# Nanobody variants against 50S ribosomal protein L17

The target is 50S ribosomal protein L17 from Saganbacteria.

Target sequence: MRHKRKLKKLGRPTDQRLALLRDGVLALIKYGKIKTTVTRAKEIRKMAEKLLTLGKKGTVASRREAYKKLGDRDSVGKLFEIASRFAERNGGFTRQTKIGVRRGDAVAIASIEFVD

Starting nanobody, numbered sequentially rather than by an antibody scheme: QVQLQESGGGLVQAGGSLRLSCKASGIIFSLTLMTWYRQAPGKERELVALILSDFVGNTVDSVKGRFTISRDNVQNTVYLEMNNLKPEDTAVYYCNAYSLGRGRDYWGQGTQVTVSS

Modelled complex:
């Protein structure tokens, strides 16, 4: 019997960056509102907006593409539930608000949340 | 193989402080979303705080300004600093780790926090 799961490794900088980006998007999907650095917030928001657009399409292909990005079936399901709330909205599914800087290194911090 | 050990709970007077710790093993801690939950008697488990790998802590509104979450990636430990504790903060506090590589949650055993008036 062959085990294929071991073929996916997080050894490259691009793979680690994608894992951290998915971590932020997953947290946003699960909790509705997150704080992170402004730079990471911009990337998380872009990915979340694209995923919500896929969720609004509602096709088998869009669900499969969302799964490719999220890697988690439950999170894709929750994403598509959230997308159903935006049936009448023409974009702008998330809001980013600058909320200050972090002590120590003065990195700018933002909040991301789904709009109503 | 994955283990989360909470510590630092106990009995404290209202207005007091506690520091909860959760030491993790068997995960890639530096890449892991770490979360604190609590469950009061007769209530559902609720989110208290979370921290991403960028060290930016998040707390729910009910504990904003009183609780702070932080992480130490050298010691593989997440902390919850709880100040100005109130009787309504009485609960079992649980540490949670979500590993995207494994696609599942891991939970600690919980630590009791009791705040007397």
């Amino acid at each position: 019997m062959r085990h294929k799961r071991k073929l996916k490794k997080l050894g490259r900088p691009t793979d680690q960056r994608l894992a951290l980006l998915r971590d932020g998007v997953l947290a946003l999907i699960k909790y509705g509102k997150i704080k992170t650095t402004v730079t990471r917030a911009k990337e998380i928001r872009k990915m979340a907006e694209k995923l919500l657009t896929l969720g609004k399409k509602g096709t088998v292909a869009s669900r499969r593409e969302a799964y490719k990005k999220l890697g988690d079936r439950d999170s894709v399901g929750k994403l598509f539930e959230i997308a159903s709330r935006f049936a009448e909205r023409n974009g702008g599914f998330t809001r980013q608000t600058k909320i200050g800087v972090r002590r120590g290194d003065a990195v700018a911090i933002a909040s991301i949340e789904f709009v109503d | 193989q994955v283990q989360l050990q909470e510590s630092g709970g106990g009995l404290v007077q209202a207005g007091g402080s506690l520091r909860l710790s959760c030491k993790a093993s068997g995960i890639i801690f530096s890449l892991t979303l770490m979360t604190w939950y609590r469950q009061a008697p007769g209530k559902e488990r609720e989110l208290v705080a979370l921290i991403l790998s960028d060290f930016v802590g998040n707390t729910v509104d009910s504990v904003k300004g009183r609780f702070t979450i932080s992480r130490d990636n050298v010691q593989n430990t997440v902390y919850l600093e709880m100040n100005n504790l109130k009787p309504e903060d009485t609960a079992v506090y649980y540490c949670n780790a979500y590993s995207l590589g494994r696609g599942r949650d891991y939970w600690g055993q919980g630590t009791q926090v009791t705040v007397s008036s």

All structures and effects on binding described here come from computation, not from experiments.

## Phe55Ile + Asn58Ser

Both changes are in the nanobody's CDR2. Phe55 grazes the target's Arg102, while Asn58 packs against target Ile34 and Lys35 and hydrogen-bonds to the Lys35 backbone.

Predicted affinity falls sharply relative to the starting design, and the variant has no reliable binding pose. Serine may be too short to reach that backbone, but the two changes cannot be judged separately here.

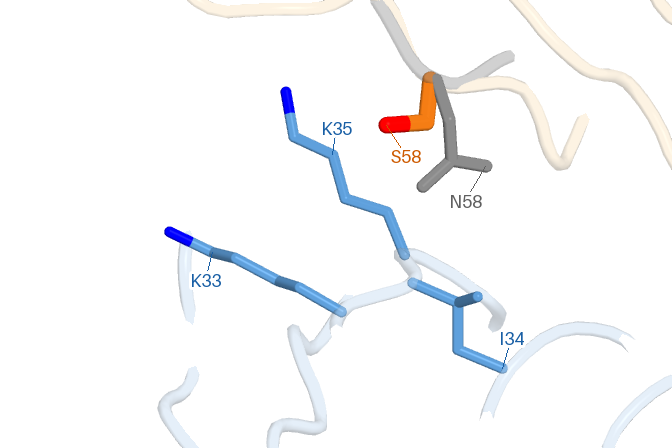
Asn58Ser, laid onto the earlier design's pose, with the old side chain in gray, the new one in orange and target Lys33, Ile34 and Lys35 in blue. These views use one predicted model apiece and draw its polar contacts as dashes; only those that persist from model to model count as bonds in the text.

## Asp54Val

Asp54, in CDR2, packs against target Thr36, Thr37 and Arg40. It hydrogen-bonds to Thr36 and the Thr37 backbone, and its own backbone bonds to target Arg102.

The predicted effect is strongly negative, with no dependable pose. Valine's side chain has neither charge nor hydrogen-bonding groups, so it is probably a poor match for this polar, basic patch.

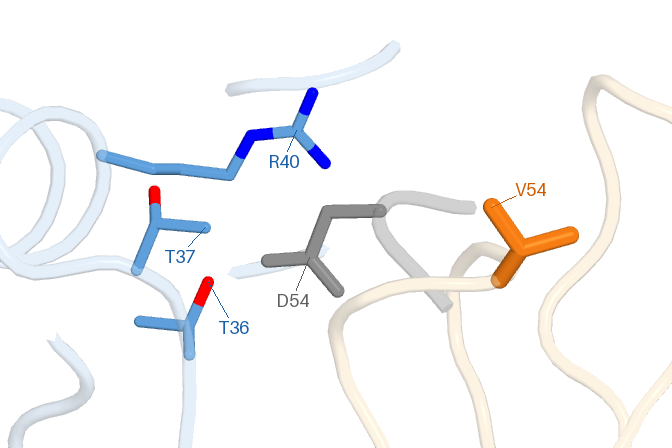
Asp54Val, laid onto the earlier design's pose, beside target Thr36, Thr37 and Arg40.

## Asn58Ala

This change removes the CDR2 amide that lies against target Ile34 and Lys35 and bonds to the Lys35 backbone.

The variant is a much poorer predicted binder, and its placement on the target is uncertain. Position 58 therefore matters on its own, probably because asparagine has the reach and polarity to grip the target's strand.

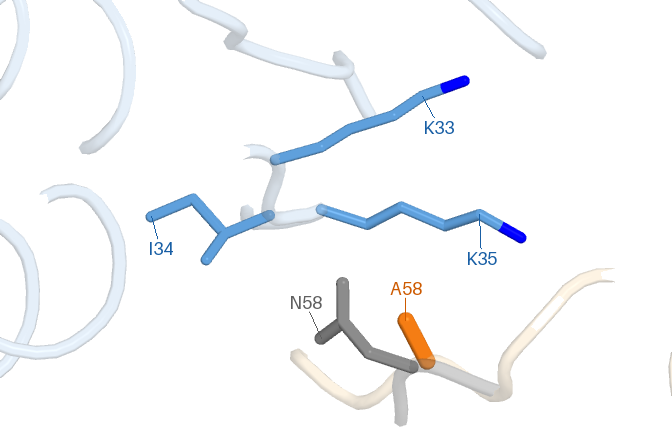
Asn58Ala, laid onto the earlier design's pose, near target Lys33, Ile34 and Lys35.

## Thr35Val

Thr35, at the end of CDR1, makes only marginal contact with the target's Tyr31.

Predicted affinity rises, and this becomes the best design so far. Val35 has no consistent contact with the target, so the contacts do not explain the gain. Swapping a hydroxyl for a methyl might improve packing within the nanobody. Val35 is carried forward.

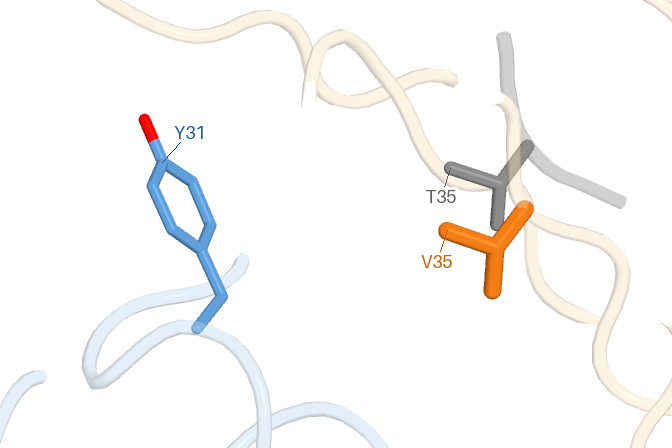
Thr35Val, shown with target Tyr31.

## Asp54Ser + Gly103Asn

In the best design so far, Asp54 hydrogen-bonds to target Thr36 and, through its backbone, to target Arg102. Gly103, in CDR3, brushes target Gly71 and Asp72.

Together the changes are predicted to diminish binding. Ser54 only skims Thr36 and Arg102, whereas Asn103 packs against Gly71 and hydrogen-bonds to target Tyr67 and the backbones of Gly71 and Asp72. The new bonds may not make up for losing the aspartate, although neither change is isolated.

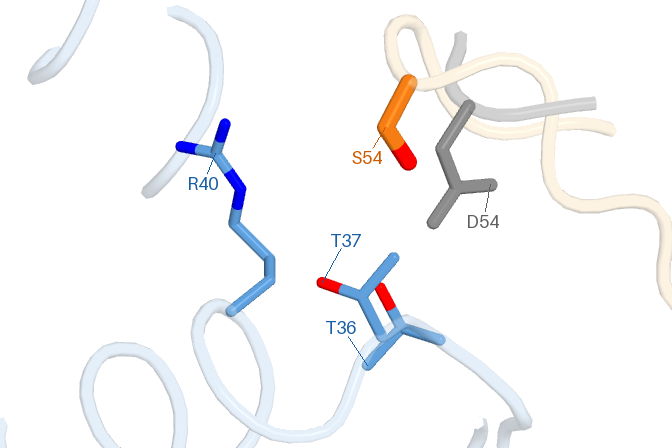
Asp54Ser, shown with target Thr36, Thr37 and Arg40.

## Thr32Ser + Leu100Ile

Thr32, in CDR1, lightly touches target Asp23, and Leu100, in CDR3, packs against target Arg22.

The predicted effect is positive, making this the best design so far. Ser32 and Ile100 keep the same contacts as the residues they replace, while a salt bridge between nanobody Asp105 and target Lys30 disappears. The contacts offer no clear reason for the gain, and neither change can take the credit alone. Both are carried forward with Val35.

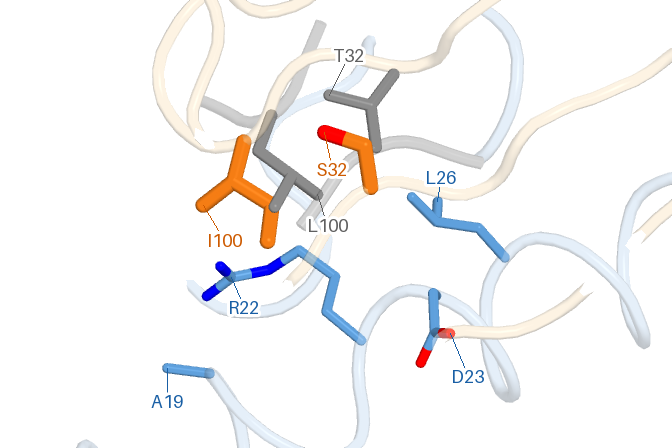
Leu100Ile and Thr32Ser, shown with target Ala19, Arg22, Asp23 and Leu26.

## Tyr98His

Tyr98, in CDR3, rests against the target's Lys30.

Histidine here gives a poorer predicted binder than the best design so far. The smaller ring packs against target Leu26 instead. In CDR2, Leu52 loses its packing against target Asp23, and Ser53 loses both its side-chain and backbone hydrogen bonds to that residue. Tyrosine's larger ring may help seat the nanobody so that those contacts can form.

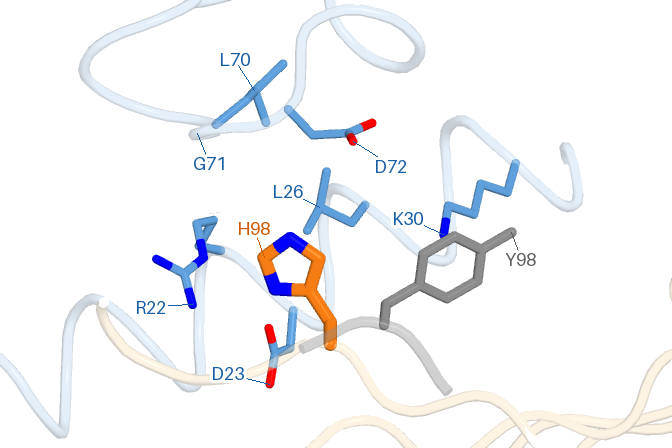
Tyr98His among target Arg22, Asp23, Leu26, Lys30 and Asp72.

## Ile100Ser

The nanobody's Ile100 packs against Arg22 on a target helix.

Predicted affinity falls. Ser100 hydrogen-bonds to target Asp23, but nanobody Leu52 stops packing there and Ser53 loses its backbone bond to it. Around target Tyr31, the bond from nanobody Tyr37 gives way to backbone bonds from Thr59 and Val60. A bulky hydrophobic side chain probably suits this helix better than a small polar one.

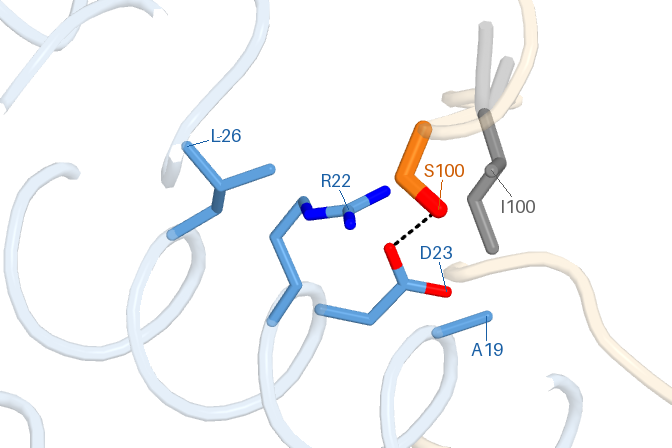
Ile100Ser beside target Ala19, Arg22, Asp23 and Leu26.

## Val56Glu

Val56, in CDR2, nestles against target Lys35, Thr36 and Ile109.

This change is predicted to diminish binding greatly. Glu56 keeps the Thr36 contact and forms a salt bridge with target Arg102, but no longer packs against Lys35 or Ile109. Nearby, nanobody Asp54 loses its hold on target Thr37. The site seems to need compact nonpolar packing more than another charge pair.

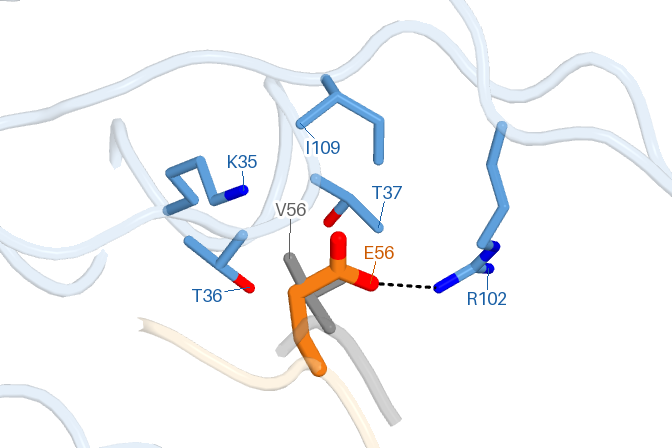
Val56Glu, shown with target Lys35, Thr36, Thr37, Arg102 and Ile109.

## Leu31Asn

Leu31, in CDR1, sits at the fringe of target Ala19, Leu20 and Asp23.

Predicted affinity falls steeply. Asn31 grazes the same residues, so the contacts do not account for the drop. Leucine may better suit the nonpolar Ala19 and Leu20, or it may support the shape of its own loop.

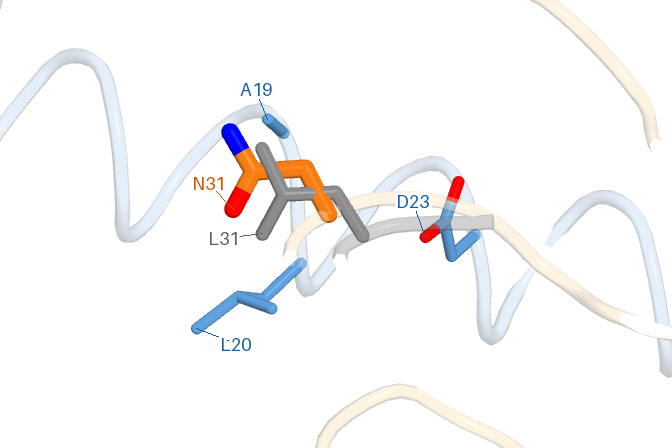
Leu31Asn near target Ala19, Leu20 and Asp23.

## Phe55Val + Val56Glu

These changes replace CDR2 neighbors: Phe55, which just reaches target Arg102, and Val56, which packs against target Lys35, Thr36 and Ile109.

The pair makes a far poorer predicted binder, with no trustworthy pose. That fits the result for Val56Glu alone, but says little about the share due to Val55.

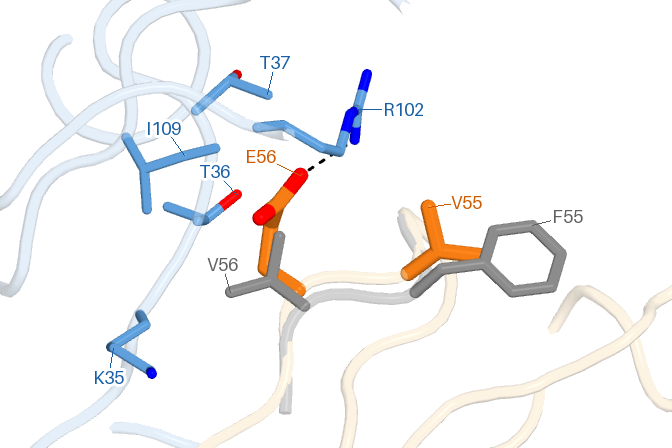
Val56Glu and Phe55Val, shown with target Lys35, Thr36, Thr37, Arg102 and Ile109.

## Phe55Val

Here the only residue replaced is Phe55, with its glancing contact on target Arg102.

The predicted effect is strongly negative. Val55 makes no lasting target contact. Nanobody Ser53 loses its bonds to target Asp23, and Tyr37 loses its bond to target Tyr31, despite some new packing elsewhere. Such widespread shifts suggest that the aromatic ring helps shape or position CDR2, even though it contributes little direct contact.

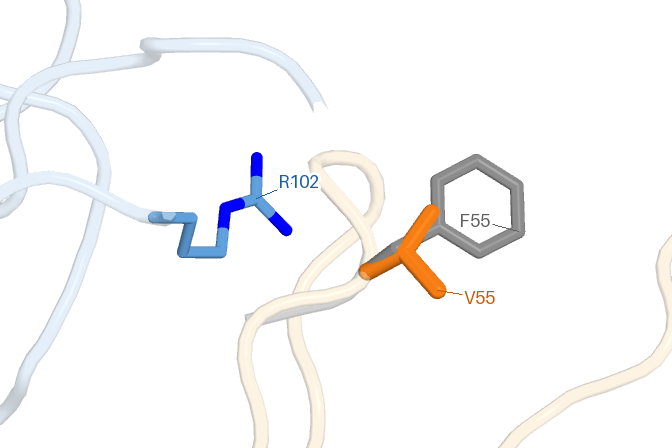
Phe55Val, shown with target Arg102.

## Ile100Ser + Gly101Leu

In CDR3, Ile100 lies against target Arg22, and Gly101 has no regular partner on the target.

Predicted affinity falls. Ser100 retains packing against Arg22 and hydrogen-bonds to target Asp23 and the Ala19 backbone, while Leu101 only brushes Ala19. Nanobody Leu33 and Leu52 lose their packing against Asp23, and Leu52 also leaves target Gly24. As with Ile100Ser alone, new polar contacts seem to come at the expense of neighboring ones. The role of Leu101 is unresolved.

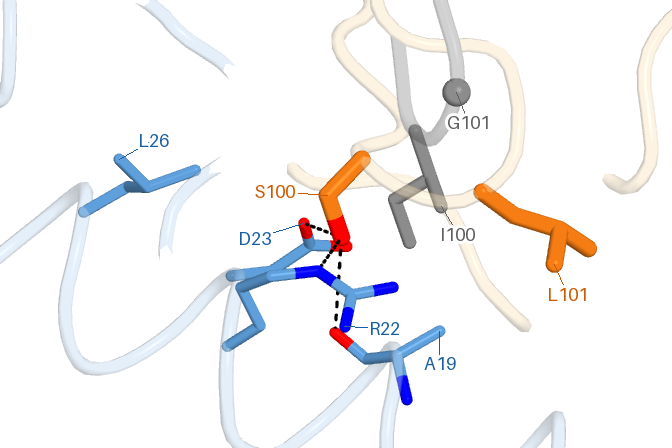
Ile100Ser and Gly101Leu, shown with target Ala19, Arg22, Asp23 and Leu26.

## Tyr98His + Ile100Ser

This variant replaces the CDR3 side chains that pack against target Lys30 and Arg22, respectively.

Like each change alone, the combination is predicted to diminish binding. His98 packs against target Leu26, and Ser100 packs against target Ala19 and bonds to Asp23. Nanobody Ser53 loses its bonds to Asp23, and Gly103 loses its backbone bond to target Gly71. The smaller side chains probably seat CDR3 differently, disturbing contacts beyond their own.

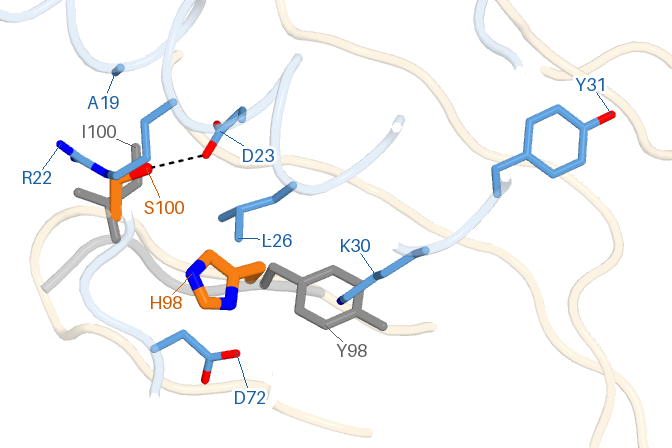
Tyr98His and Ile100Ser among target Ala19, Arg22, Asp23, Leu26 and Lys30.

## Gly103Asp

In the best design so far, Gly103 of CDR3 forms a backbone-to-backbone hydrogen bond with Gly71 in a target loop.

The predicted effect is negative. Asp103 lacks that bond and only skirts target Tyr67, Gly71 and Asp72. Asparagine found hydrogen bonds here in an earlier variant, so the trouble may lie less in adding a side chain than in placing a negative charge near Asp72.

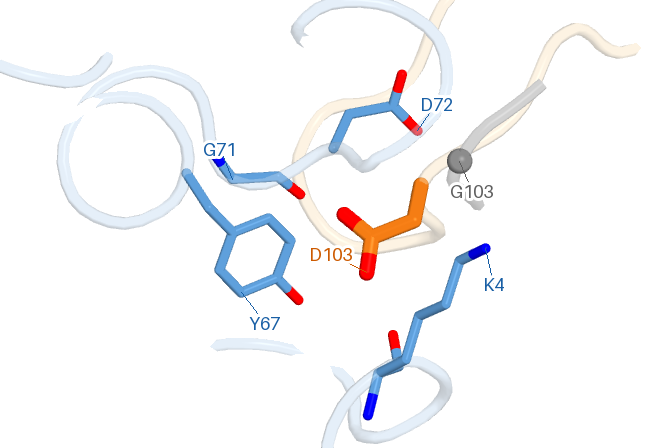
Gly103Asp near target Lys4, Tyr67, Gly71 and Asp72.

## Leu31Asn + Ile100Ser

Leu31 in CDR1 lightly contacts target Ala19, Leu20 and Asp23, while Ile100 in CDR3 packs against target Arg22.

This is a poorer predicted binder, though the drop is smaller than for Leu31Asn alone, so the effects do not simply add. Asn31 grazes target Gln16 and Asp23. Ser100 bonds to Asp23, and nanobody Ser53 loses its bonds to that residue. The two serines may be competing for the same partner.

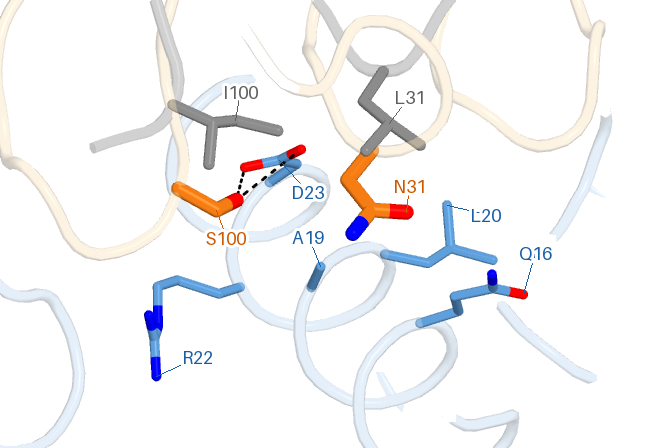
Ile100Ser and Leu31Asn, shown with target Gln16, Ala19, Leu20, Arg22 and Asp23.

## Gly101Leu + Asp105Asn

Neither Gly101 nor Asp105, both in CDR3, makes a persistent target contact in the best design so far.

Predicted affinity falls. Leu101 brushes target Ala19, and Asn105 brushes target Lys30 and Asp72. Nanobody Gly103 loses its backbone bond to target Gly71, and Leu33 no longer packs against target Asp23, although Ile100 now does. The loop may need the flexibility of glycine at 101, but the lost charge at 105 could also contribute.

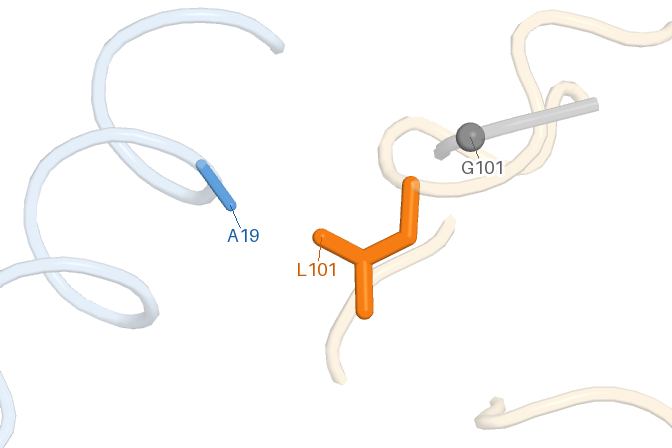
Gly101Leu, shown with target Ala19.

## The resulting design

The best design overall carries Thr32Ser + Thr35Val + Leu100Ile. Its predicted affinity is far higher than that of the starting nanobody, and its modelled interface is of moderate confidence.

Final sequence: QVQLQESGGGLVQAGGSLRLSCKASGIIFSLSLMVWYRQAPGKERELVALILSDFVGNTVDSVKGRFTISRDNVQNTVYLEMNNLKPEDTAVYYCNAYSIGRGRDYWGQGTQVTVSS

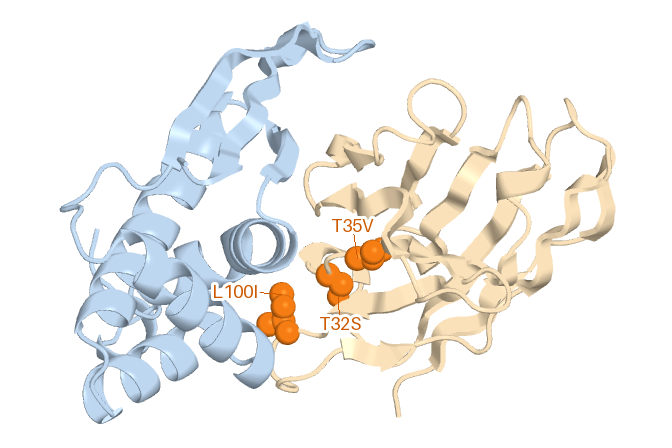
The whole final complex, with the target in pale blue, the nanobody in pale orange and the side chains that differ from the start as orange spheres.

## What this target wants from a binder

The predictions favor an intact CDR2 against the target's strands. That means aspartate at 54 to hydrogen-bond with target Thr36 and Thr37 and pair with Arg40, compact nonpolar valine at 56 against target Lys35 and Ile109, and asparagine at 58 to reach the Lys35 backbone. They also favor phenylalanine at 55, despite its sparse contacts.

On the target's helices, the preferred side chains are mostly hydrophobic or aromatic: leucine at 31, tyrosine at 98 against target Lys30, and isoleucine at 100 against target Arg22. In the final model, nanobody Leu33 and Leu52 pack around target Asp23 while Ser53 hydrogen-bonds to it, and Tyr37, Leu47 and Leu50 surround target Tyr31. These residues were never varied, so only the model supports their importance.

The predicted gains come from conservative changes: valine at 35, and serine at 32 together with isoleucine at 100. The predictions favor keeping the CDR3 glycines, with firmer evidence at 103 than at 101. They argue against acidic residues at 56 or 103, smaller side chains at 54, 55 or 58, and trading hydrophobic packing for a new hydrogen bond or salt bridge that unsettles the contacts around it.